# A nanobody interface with a bacterial serine aminopeptidase S33 domain-containing protein

The starting design was a 119-residue nanobody (VHH) directed at a bacterial serine aminopeptidase S33 domain-containing protein.

Target sequence: MPNYEEFDRDPELLTFIFYPRRGVDPCPSYASDVIIQAADEIFISCRFYSVDAGNPWILYFHGNGEIASDYDQIAPFYLQKKINLVVADYRGYGLSSGMPSLGNMLEDCHPIFTAVRKELSRQGYAGKLWIMGRSLGSLSALELAASHPDEINGIILESGFTSILPILRHLFLPPLADQSLLEQIRKEASELVGKIFLPALVIHGDRDTLVPLQEGRNLYEGLGSSQKRLLIIPNSDHNTIIFTHPDLYFGAISEFIEKTV

Starting nanobody: QVQLQESGGGLVQAGGSLRLSCAASGSIRNIAIVGWYRQAPGKLRELVAAINNIGVTLYADSVKGRFTISRDNAKNTVYLQMNSLKAEDTAVYYCNAIRIGGRDLSLYWGQGTQVTVSS

This is the structural model for those sequences.
């Protein structure tokens, strides 16, 4: 993973990067919560959505400001396509303990992945996972895909980016003074993305003003995958990408999973 | 939908002061960041100052010690107090707001207010 230690040493900067929200809605009948231990005294909440545990599973890392239970009304679109979903909350989000940092967000995805696989095995699911990240969560998905390629069937990146740096610039945060650090991070992130050879689906709205489409194009071009697709959802922004053309969005995900079983 | 209205710009002598205001209206829940940006003719827009929902502030190096950003939540207004103004501060100043809550990640801009610093 890229070395974000200089950002993590600045707790005021972290409050401009992460917008944690605590809380949880009650589980609908198709959902259950599992708490895992990611580190000493650090507990991560994951919401599992399924109707048939034998169907394919996506491990999903959500966007900034979201929590896992925000997906209670979205999960049925996946379930209707016979795709199960696990949504993980970063430290400080939902019911997860601790406070978020760039380093712990990327580090925690590994024990989350291990614990989710173990839980799904206990439910009778023997297949590999698909990993999905939306916006900020694309960084966690990229970290997993680079580190666990033999245990993952494919990666899906919605409104994603290669590193945190474009998001800092696009959110109009102050530029960092140390250009050598910025260049090192760009190089490390580009190298990580280039080592991902898994099948990949990159989805982006053409009107996204928070994460411009060019970031999705850069991510798509940087992936080392021989089997990759860039899907541009017309007339869609960062918020509306799921619902402007839901048949196109969920249809593409369903097709991708079918082709990569 | 957030509407942002800047005010307080104008002509000021070098060494003087101005206070800019950015009033927010509409659906203002979950505004996470409010920032002041400026753009001089022929230059890229740059961040001047920002304040987040817990009161933490950030400043560009070129304005530290001279400018102060503050927030009045009762009036839904963010202020930029600009002291010891220099000719280099001449620009159109823009307010922006970033909403972050649930899936609502939205960016809004005001129309801008001109600041001109005369020698």
């Amino acid at each position: 993973m890229p070395n974000y230690e200089e950002f993590d040493r600045d707790p005021e900067l972290l409050t401009f990067i992460f917008y944690p929200r605590r809380g949880v809605d009650p589980c609908p009948s198709y959902a259950s919560d599992v708490i895992i231990q990611a580190a000493d005294e650090i507990f991560i909440s994951c919401r599992f959505y399924s109707v048939d545990a034998g169907n394919p599973w996506i491990l999903y890392f959500h966007g900034n400001g979201e929590i896992a239970s925000d997906y209670d009304q979205i999960a049925p679109f996946y379930l209707q396509k016979k795709i199960n979903l696990v949504v993980a909350d970063y430290r400080g989000y939902g019911l997860s303990s601790g406070m978020p940092s760039l380093g712990n967000m990327l580090e925690d995805c590994h024990p989350i992945f291990t614990a989710v696989r173990k839980e799904l095995s206990r439910q009778g699911y023997a297949g590999k996972l698909w990993i999905m990240g939306r916006s900020l969560g694309s960084l966690s998905a990229l970290e997993l895909a680079a580190s666990h390629p033999d245990e993952i069937n494919g990666i899906i990146l919605e409104s994603g980016f290669t590193s945190i740096l474009p998001i800092l610039r696009h959110l109009f945060l102050p530029p960092l003074a140390d250009q050598s650090l910025l260049e090192q991070i760009r190089k490390e992130a580009s190298e990580l993305v280039g080592k991902i050879f898994l099948p990949a689906l990159v989805i982006h709205g053409d009107r996204d003003t928070l994460v411009p489409l060019q970031e999705g194009r850069n991510l798509y071009e940087g992936l080392g995958s021989s089997q990759k697709r860039l899907l541009i959802i017309p007339n869609s922004d960062h918020n509306t990408i799921i619902f402007t053309h839901p048949d196109l969005y969920f249809g593409a995900i369903s097709e991708f999973i079918e082709k990569t079983v | 939908q957030v509407q942002l209205q800047e005010s307080g710009g104008g002509l000021v002598q070098a060494g003087g002061s101005l206070r800019l205001s950015c009033a927010a209206s509409g659906s203002i829940r979950n505004i996470a960041i409010v920032g002041w940006y400026r753009q001089a003719p022929g230059k890229l827009r740059e961040l001047v100052a920002a304040i987040n929902n817990i009161g933490v502030t950030l400043y560009a190096d070129s304005v530290k010690g001279r400018f102060t950003i503050s927030r009045d939540n009762a009036k839904n207004t963010v202020y930029l107090q600009m002291n010891s103004l220099k000719a280099e501060d001449t620009a159109v100043y823009y307010c922006n707001a970033i909403r972050i809550g649930g899936r609502d990640l939205s960016l809004y801009w005001g129309q801008g207010t001109q600041v001109t610093v005369s020698s």

Residues are numbered sequentially along each chain, without an antibody numbering scheme. All structures and binding effects were predicted rather than measured, and may be mistaken.

The nanobody's CDR1 lay against target Phe16 and Tyr19, while CDR2 covered the helix bearing target Glu12, Thr15 and Phe16. Framework residues met the target loop around Phe172. In CDR3, Arg103 formed salt bridges with target Glu66 and Glu158, and the next residues hydrogen-bonded to target Asn239. Each variant was built on the current lead, initially this design, and compared with it.

## CDR1, CDR2 and the target's aromatic surface

A32V/T57P left the modelled likelihood of binding about the same and was not kept. In CDR1, valine rested on target Tyr19 as alanine had, and CDR2 position 57 stayed at the fringe of the interface. Neither side chain found a new partner.

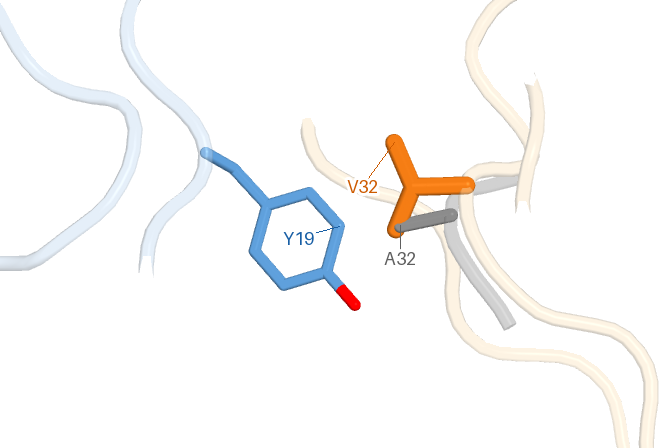
Close-up of A32V beside target Tyr19, with the old side chain gray, the new one orange and target residues blue. Here and below, any dashes link polar atoms that lie close in one sampled model; a bond that most other predictions lack is treated as absent in the text.

V56I/I98P was far less likely to bind, by the model, and was dropped. Binder Val56 had contacted target Glu12 and Phe16, and Ile98 had touched target Leu171, but the variant could not be placed reliably. Proline may have distorted the base of CDR3, although no contacts were available to explain the result.

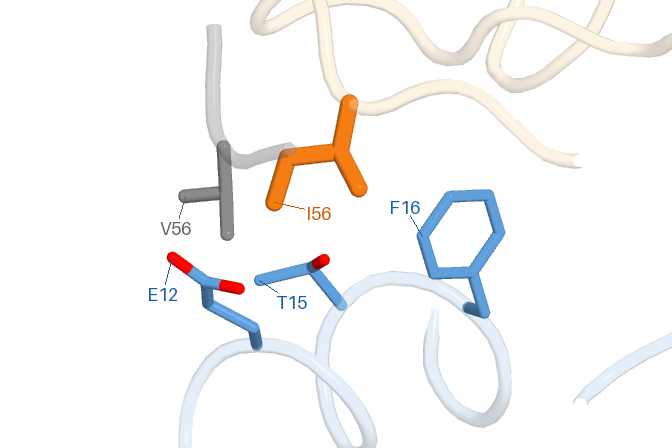
Close-up of V56I with target Glu12, Thr15 and Phe16.

With A32N/I33A, the model judged binding more likely, and this variant became the current lead. Asparagine retained the contact with target Tyr19. Position 33, whose isoleucine had lain on target Phe16 and Tyr19, now met Phe172, as did binder Leu47, Ala50 and Asn96. The smaller side chain may have let that ring settle against the nanobody, though neither change was tested alone.

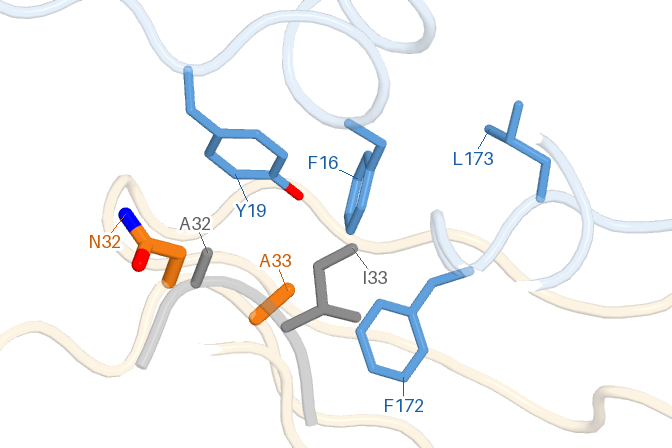
Close-up of I33A and A32N with target Phe16, Tyr19, Phe172 and Leu173.

## CDR3 and the polar pocket

D104N made no appreciable difference to the predicted chance of binding and was set aside. The CDR3 aspartate had only grazed target Asn239 in this comparison, whereas asparagine packed against it. The negative charge appeared dispensable.

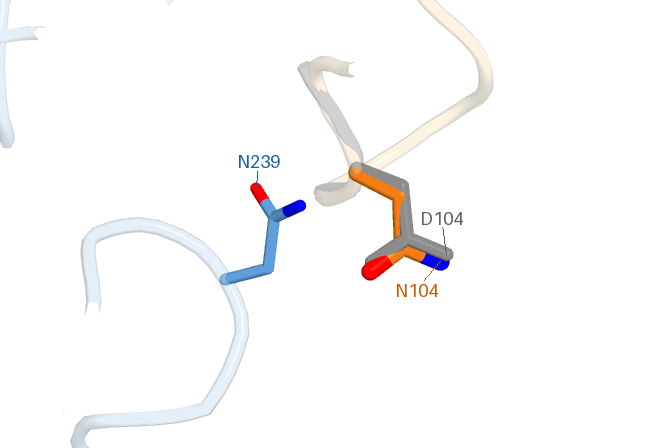
Close-up of D104N with target Asn239.

N32S/R103G made binding much less likely in the model and was discarded. Serine still touched target Tyr19. Binder Arg103 had reached among target Glu66, Ile74, Arg134 and Ile242, hydrogen-bonding to Tyr71 and pairing with Glu158. Glycine left this pocket essentially empty, which was the more plausible cause of the loss.

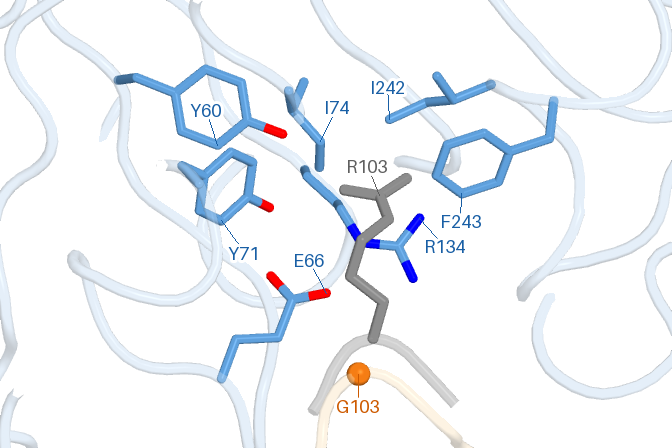
Close-up of R103G with target Tyr60, Glu66, Tyr71, Ile74, Arg134, Ile242 and Phe243.

V34T/I100V was more likely to bind, by the model, and took over as the current lead. CDR1 position 34 remained marginal to target Phe172, while the shorter valine in CDR3 kept target Tyr19 and released Gly65. Elsewhere, binder Tyr37 gained a hydrogen bond to the backbone of target Phe172, and binder Glu46 reached target Pro175. The benefit may therefore have come indirectly, from better seating of the framework.

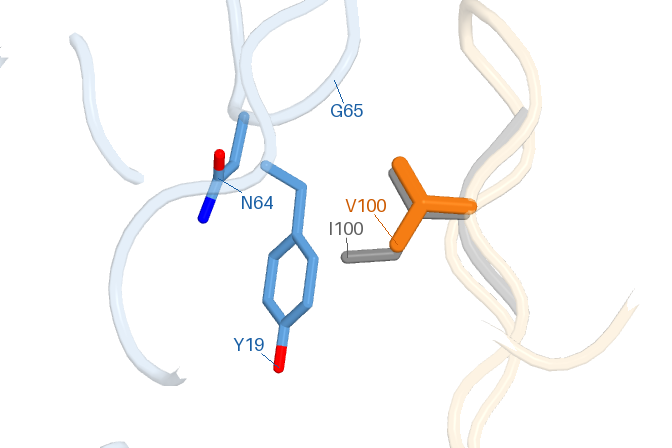
Close-up of I100V with target Tyr19, Asn64 and Gly65.

## The N-terminal helix and the pocket rim

For A33M/L58E, the predicted likelihood of binding fell sharply, and the current lead stood. Methionine touched target Phe16 and Phe172, as alanine did in the current lead. In CDR2, Leu58 had lain against target Glu12, Leu13 and Phe16. Glutamate kept only Phe16 and brought its charge near target Asp10 and Glu12, suggesting both repulsion and poorer hydrophobic packing.

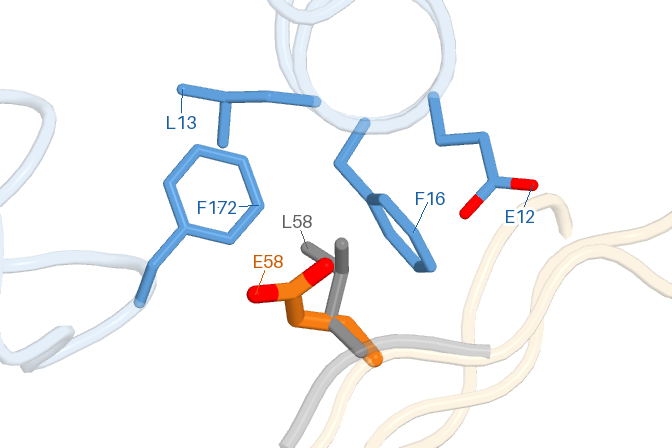
Close-up of L58E with target Glu12, Leu13, Phe16 and Phe172.

The model rated I51M/G102A less likely to bind, so it was not retained. CDR2 position 51 hardly reached target Phe16 with either side chain. In CDR3, Gly102 had skimmed the pocket rim, whereas alanine pressed on target Asp70, and binder Arg103 lost its packing against target Glu66. Even a methyl group may have shifted the loop.

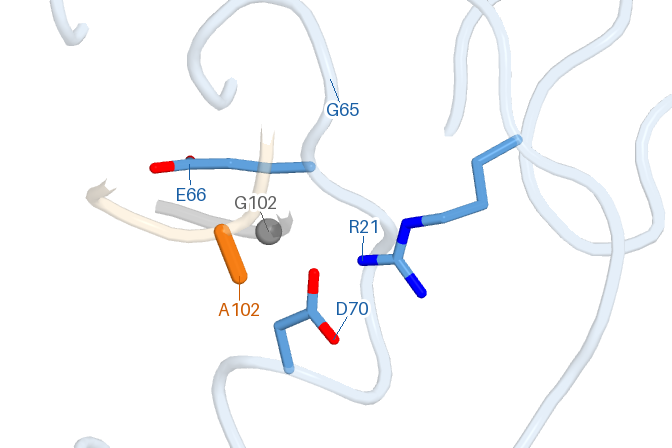
Close-up of G102A with target Arg21, Gly65, Glu66 and Asp70.

G102R/D104K lowered the modelled chance of binding and was not carried forward. Unlike glycine, the new arginine formed salt bridges with target Asp25 and Asp70, but it also approached the positively charged Arg21. Lysine packed on target Asn239 without the aspartate's hydrogen bond. The added ion pairs apparently did not offset these costs.

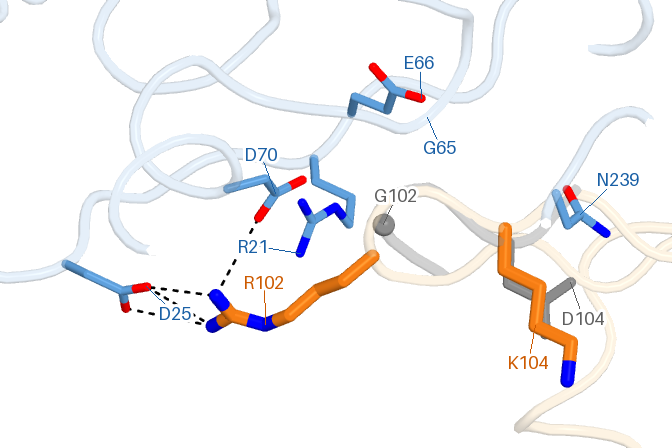
Close-up of G102R and D104K with target Arg21, Asp25, Gly65, Glu66, Asp70 and Asn239.

N52L/I54S proved far less likely to bind in the model and was rejected. In CDR2, leucine touched target Thr15 and Phe16 but could not reproduce the asparagine's hydrogen bond to Thr15. Serine lost the isoleucine's packing on that threonine, and binder Ala33 and Val56 came away from target Phe16. Together the changes seemed to loosen the hold on the helix.

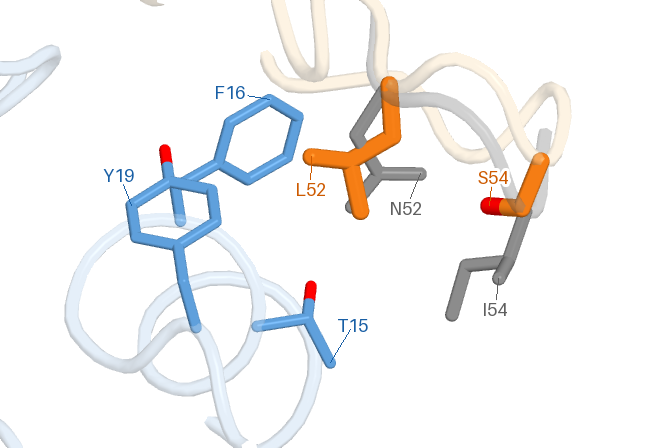
Close-up of N52L and I54S with target Thr15, Phe16 and Tyr19.

After L58P/N96G, binding was predicted to be much less likely, and the current lead was kept. Proline preserved contact with target Phe16 but exchanged Glu12 and Leu13 for Pro174. At the base of CDR3, glycine gave up the asparagine's hydrogen bond to the backbone of target His170 and most of its contact with Phe172. Either loss, or altered backbone flexibility, could have contributed.

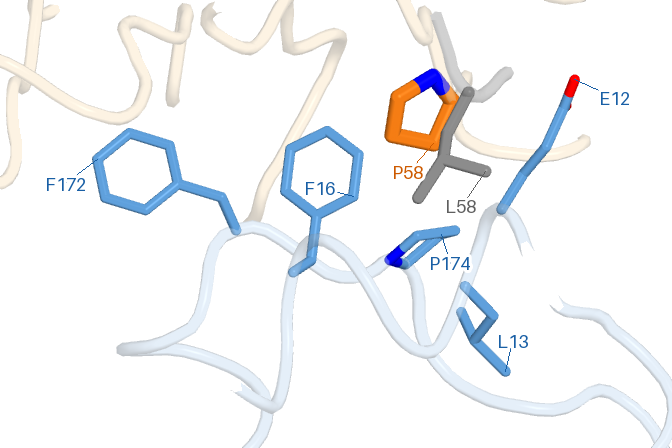
Close-up of L58P with target Glu12, Leu13, Phe16, Phe172 and Pro174.

## CDR3 between Asp70 and Leu210

L105F raised the modelled likelihood of binding and became the current lead. The CDR3 leucine had packed only on target Leu210. Phenylalanine also reached target Tyr19, Asn64 and Leu171, while preserving the backbone hydrogen bond to Asn239. The ring probably filled a largely hydrophobic space, outweighing the loss of binder Arg103's salt bridge to target Glu66.

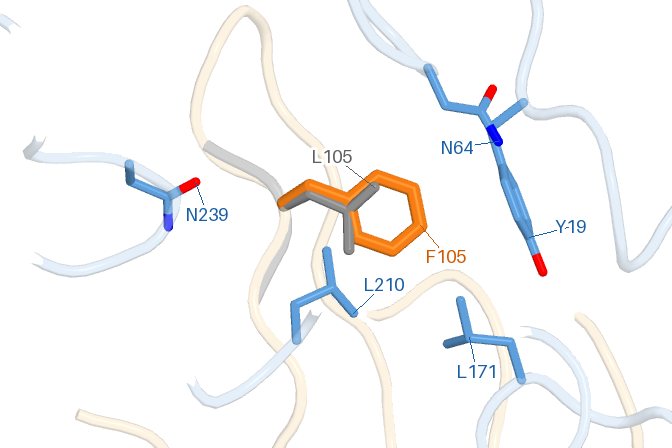
Close-up of L105F with target Tyr19, Asn64, Leu171, Leu210 and Asn239.

G102M was less likely to bind, by the model, and was not adopted. Methionine leaned on target Asp70, which glycine had only brushed, and binder Tyr37 lost its hydrogen bonds to the backbone of target His170 and Phe172. This single change suggested that bulk at the rim could unseat distant contacts.

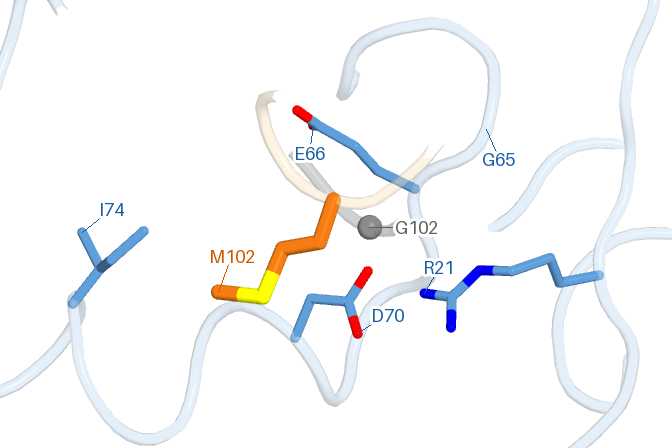
Close-up of G102M with target Arg21, Gly65, Glu66, Asp70 and Ile74.

The model gave G102V/R103H a lower chance of binding, leaving the current lead in place. Valine added packing on target Asp70. Histidine hydrogen-bonded to that residue's backbone and still touched target Tyr71 and Ile74, but lacked the arginine's contacts with Glu66 and Arg134. A shallower fit and a crowded rim were both plausible causes.

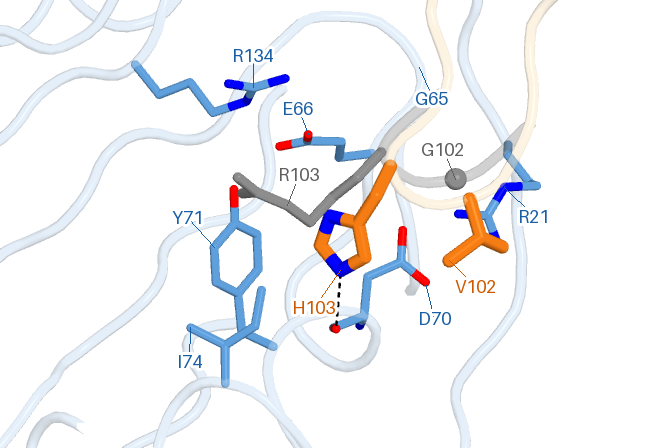
Close-up of R103H and G102V with target Arg21, Gly65, Glu66, Asp70, Tyr71, Ile74 and Arg134.

With L58M/F105V, binding became less likely in the model, and neither change was kept. Methionine traded the leucine's contact with target Glu12 for Leu173 and Pro174. Valine held target Leu210 but fell short of Tyr19, Asn64 and Leu171, presumably reopening the space the ring had filled.

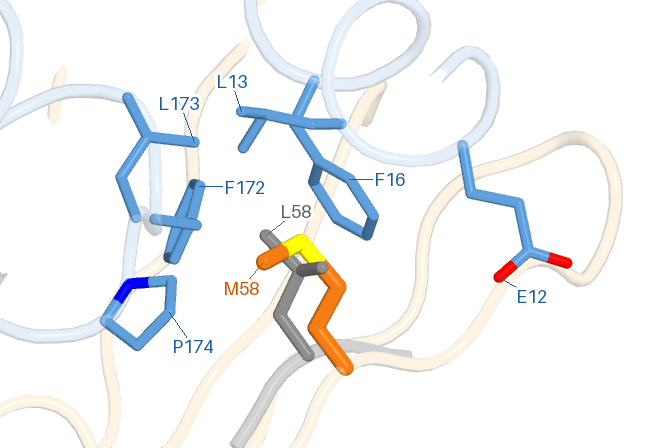
Close-up of L58M with target Glu12, Leu13, Phe16, Phe172, Leu173 and Pro174.

N32I/F105H was judged far less likely to bind by the model and was dropped. Isoleucine lay on target Tyr19, as asparagine had. Histidine hydrogen-bonded to the backbone of target Asn64 and touched His238, but lost Tyr19 and Leu171. A polar ring may have suited this space poorly, though the CDR1 change could have contributed.

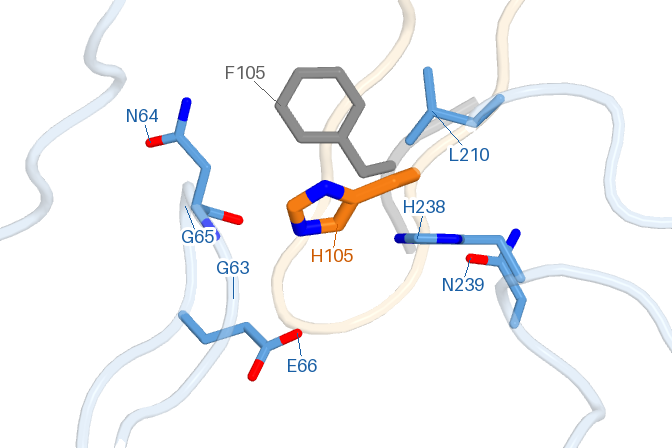
Close-up of F105H with target Gly63, Asn64, Gly65, Glu66, Leu210, His238 and Asn239.

## The whole interface

The best design carried A32N/I33A/V34T/I100V/L105F. By the model, it was far more likely to bind than the starting nanobody, and its interface was predicted with confidence.

Final nanobody: QVQLQESGGGLVQAGGSLRLSCAASGSIRNINATGWYRQAPGKLRELVAAINNIGVTLYADSVKGRFTISRDNAKNTVYLQMNSLKAEDTAVYYCNAIRVGGRDFSLYWGQGTQVTVSS

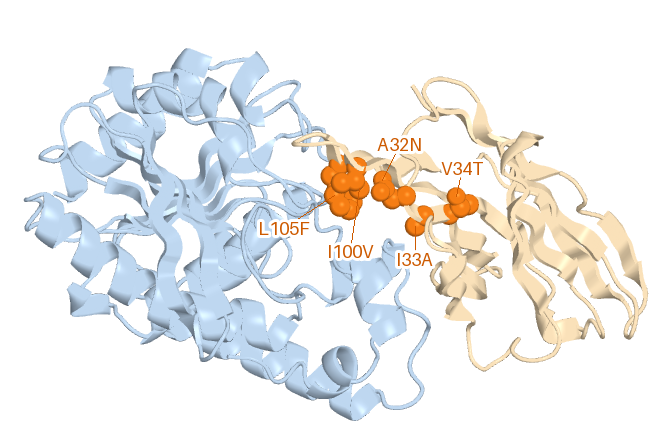
The final complex, with the target pale blue, the nanobody pale orange and side chains that differ from the start as orange spheres.

The predictions favored close packing around target Phe16, Tyr19 and Phe172. The preferred binder had alanine at 33, valine at 100 and leucine at 58, with Asn52 and Ile54 holding target Thr15, and Tyr37 and Asn96 hydrogen-bonding to the target backbone around His170. Most of these preferences came from paired changes and so remained tentative.

At the tip of CDR3, the model favored a long arginine at 103 in the polar pocket, phenylalanine at 105 spanning target Tyr19, Leu171 and Leu210, and glycine at 102 beside target Asp70. It disfavored any side chain tried at 102 and, less certainly, shorter residues at 103, a small or polar residue at 105, negative charge at 58 and proline at 58 or 98.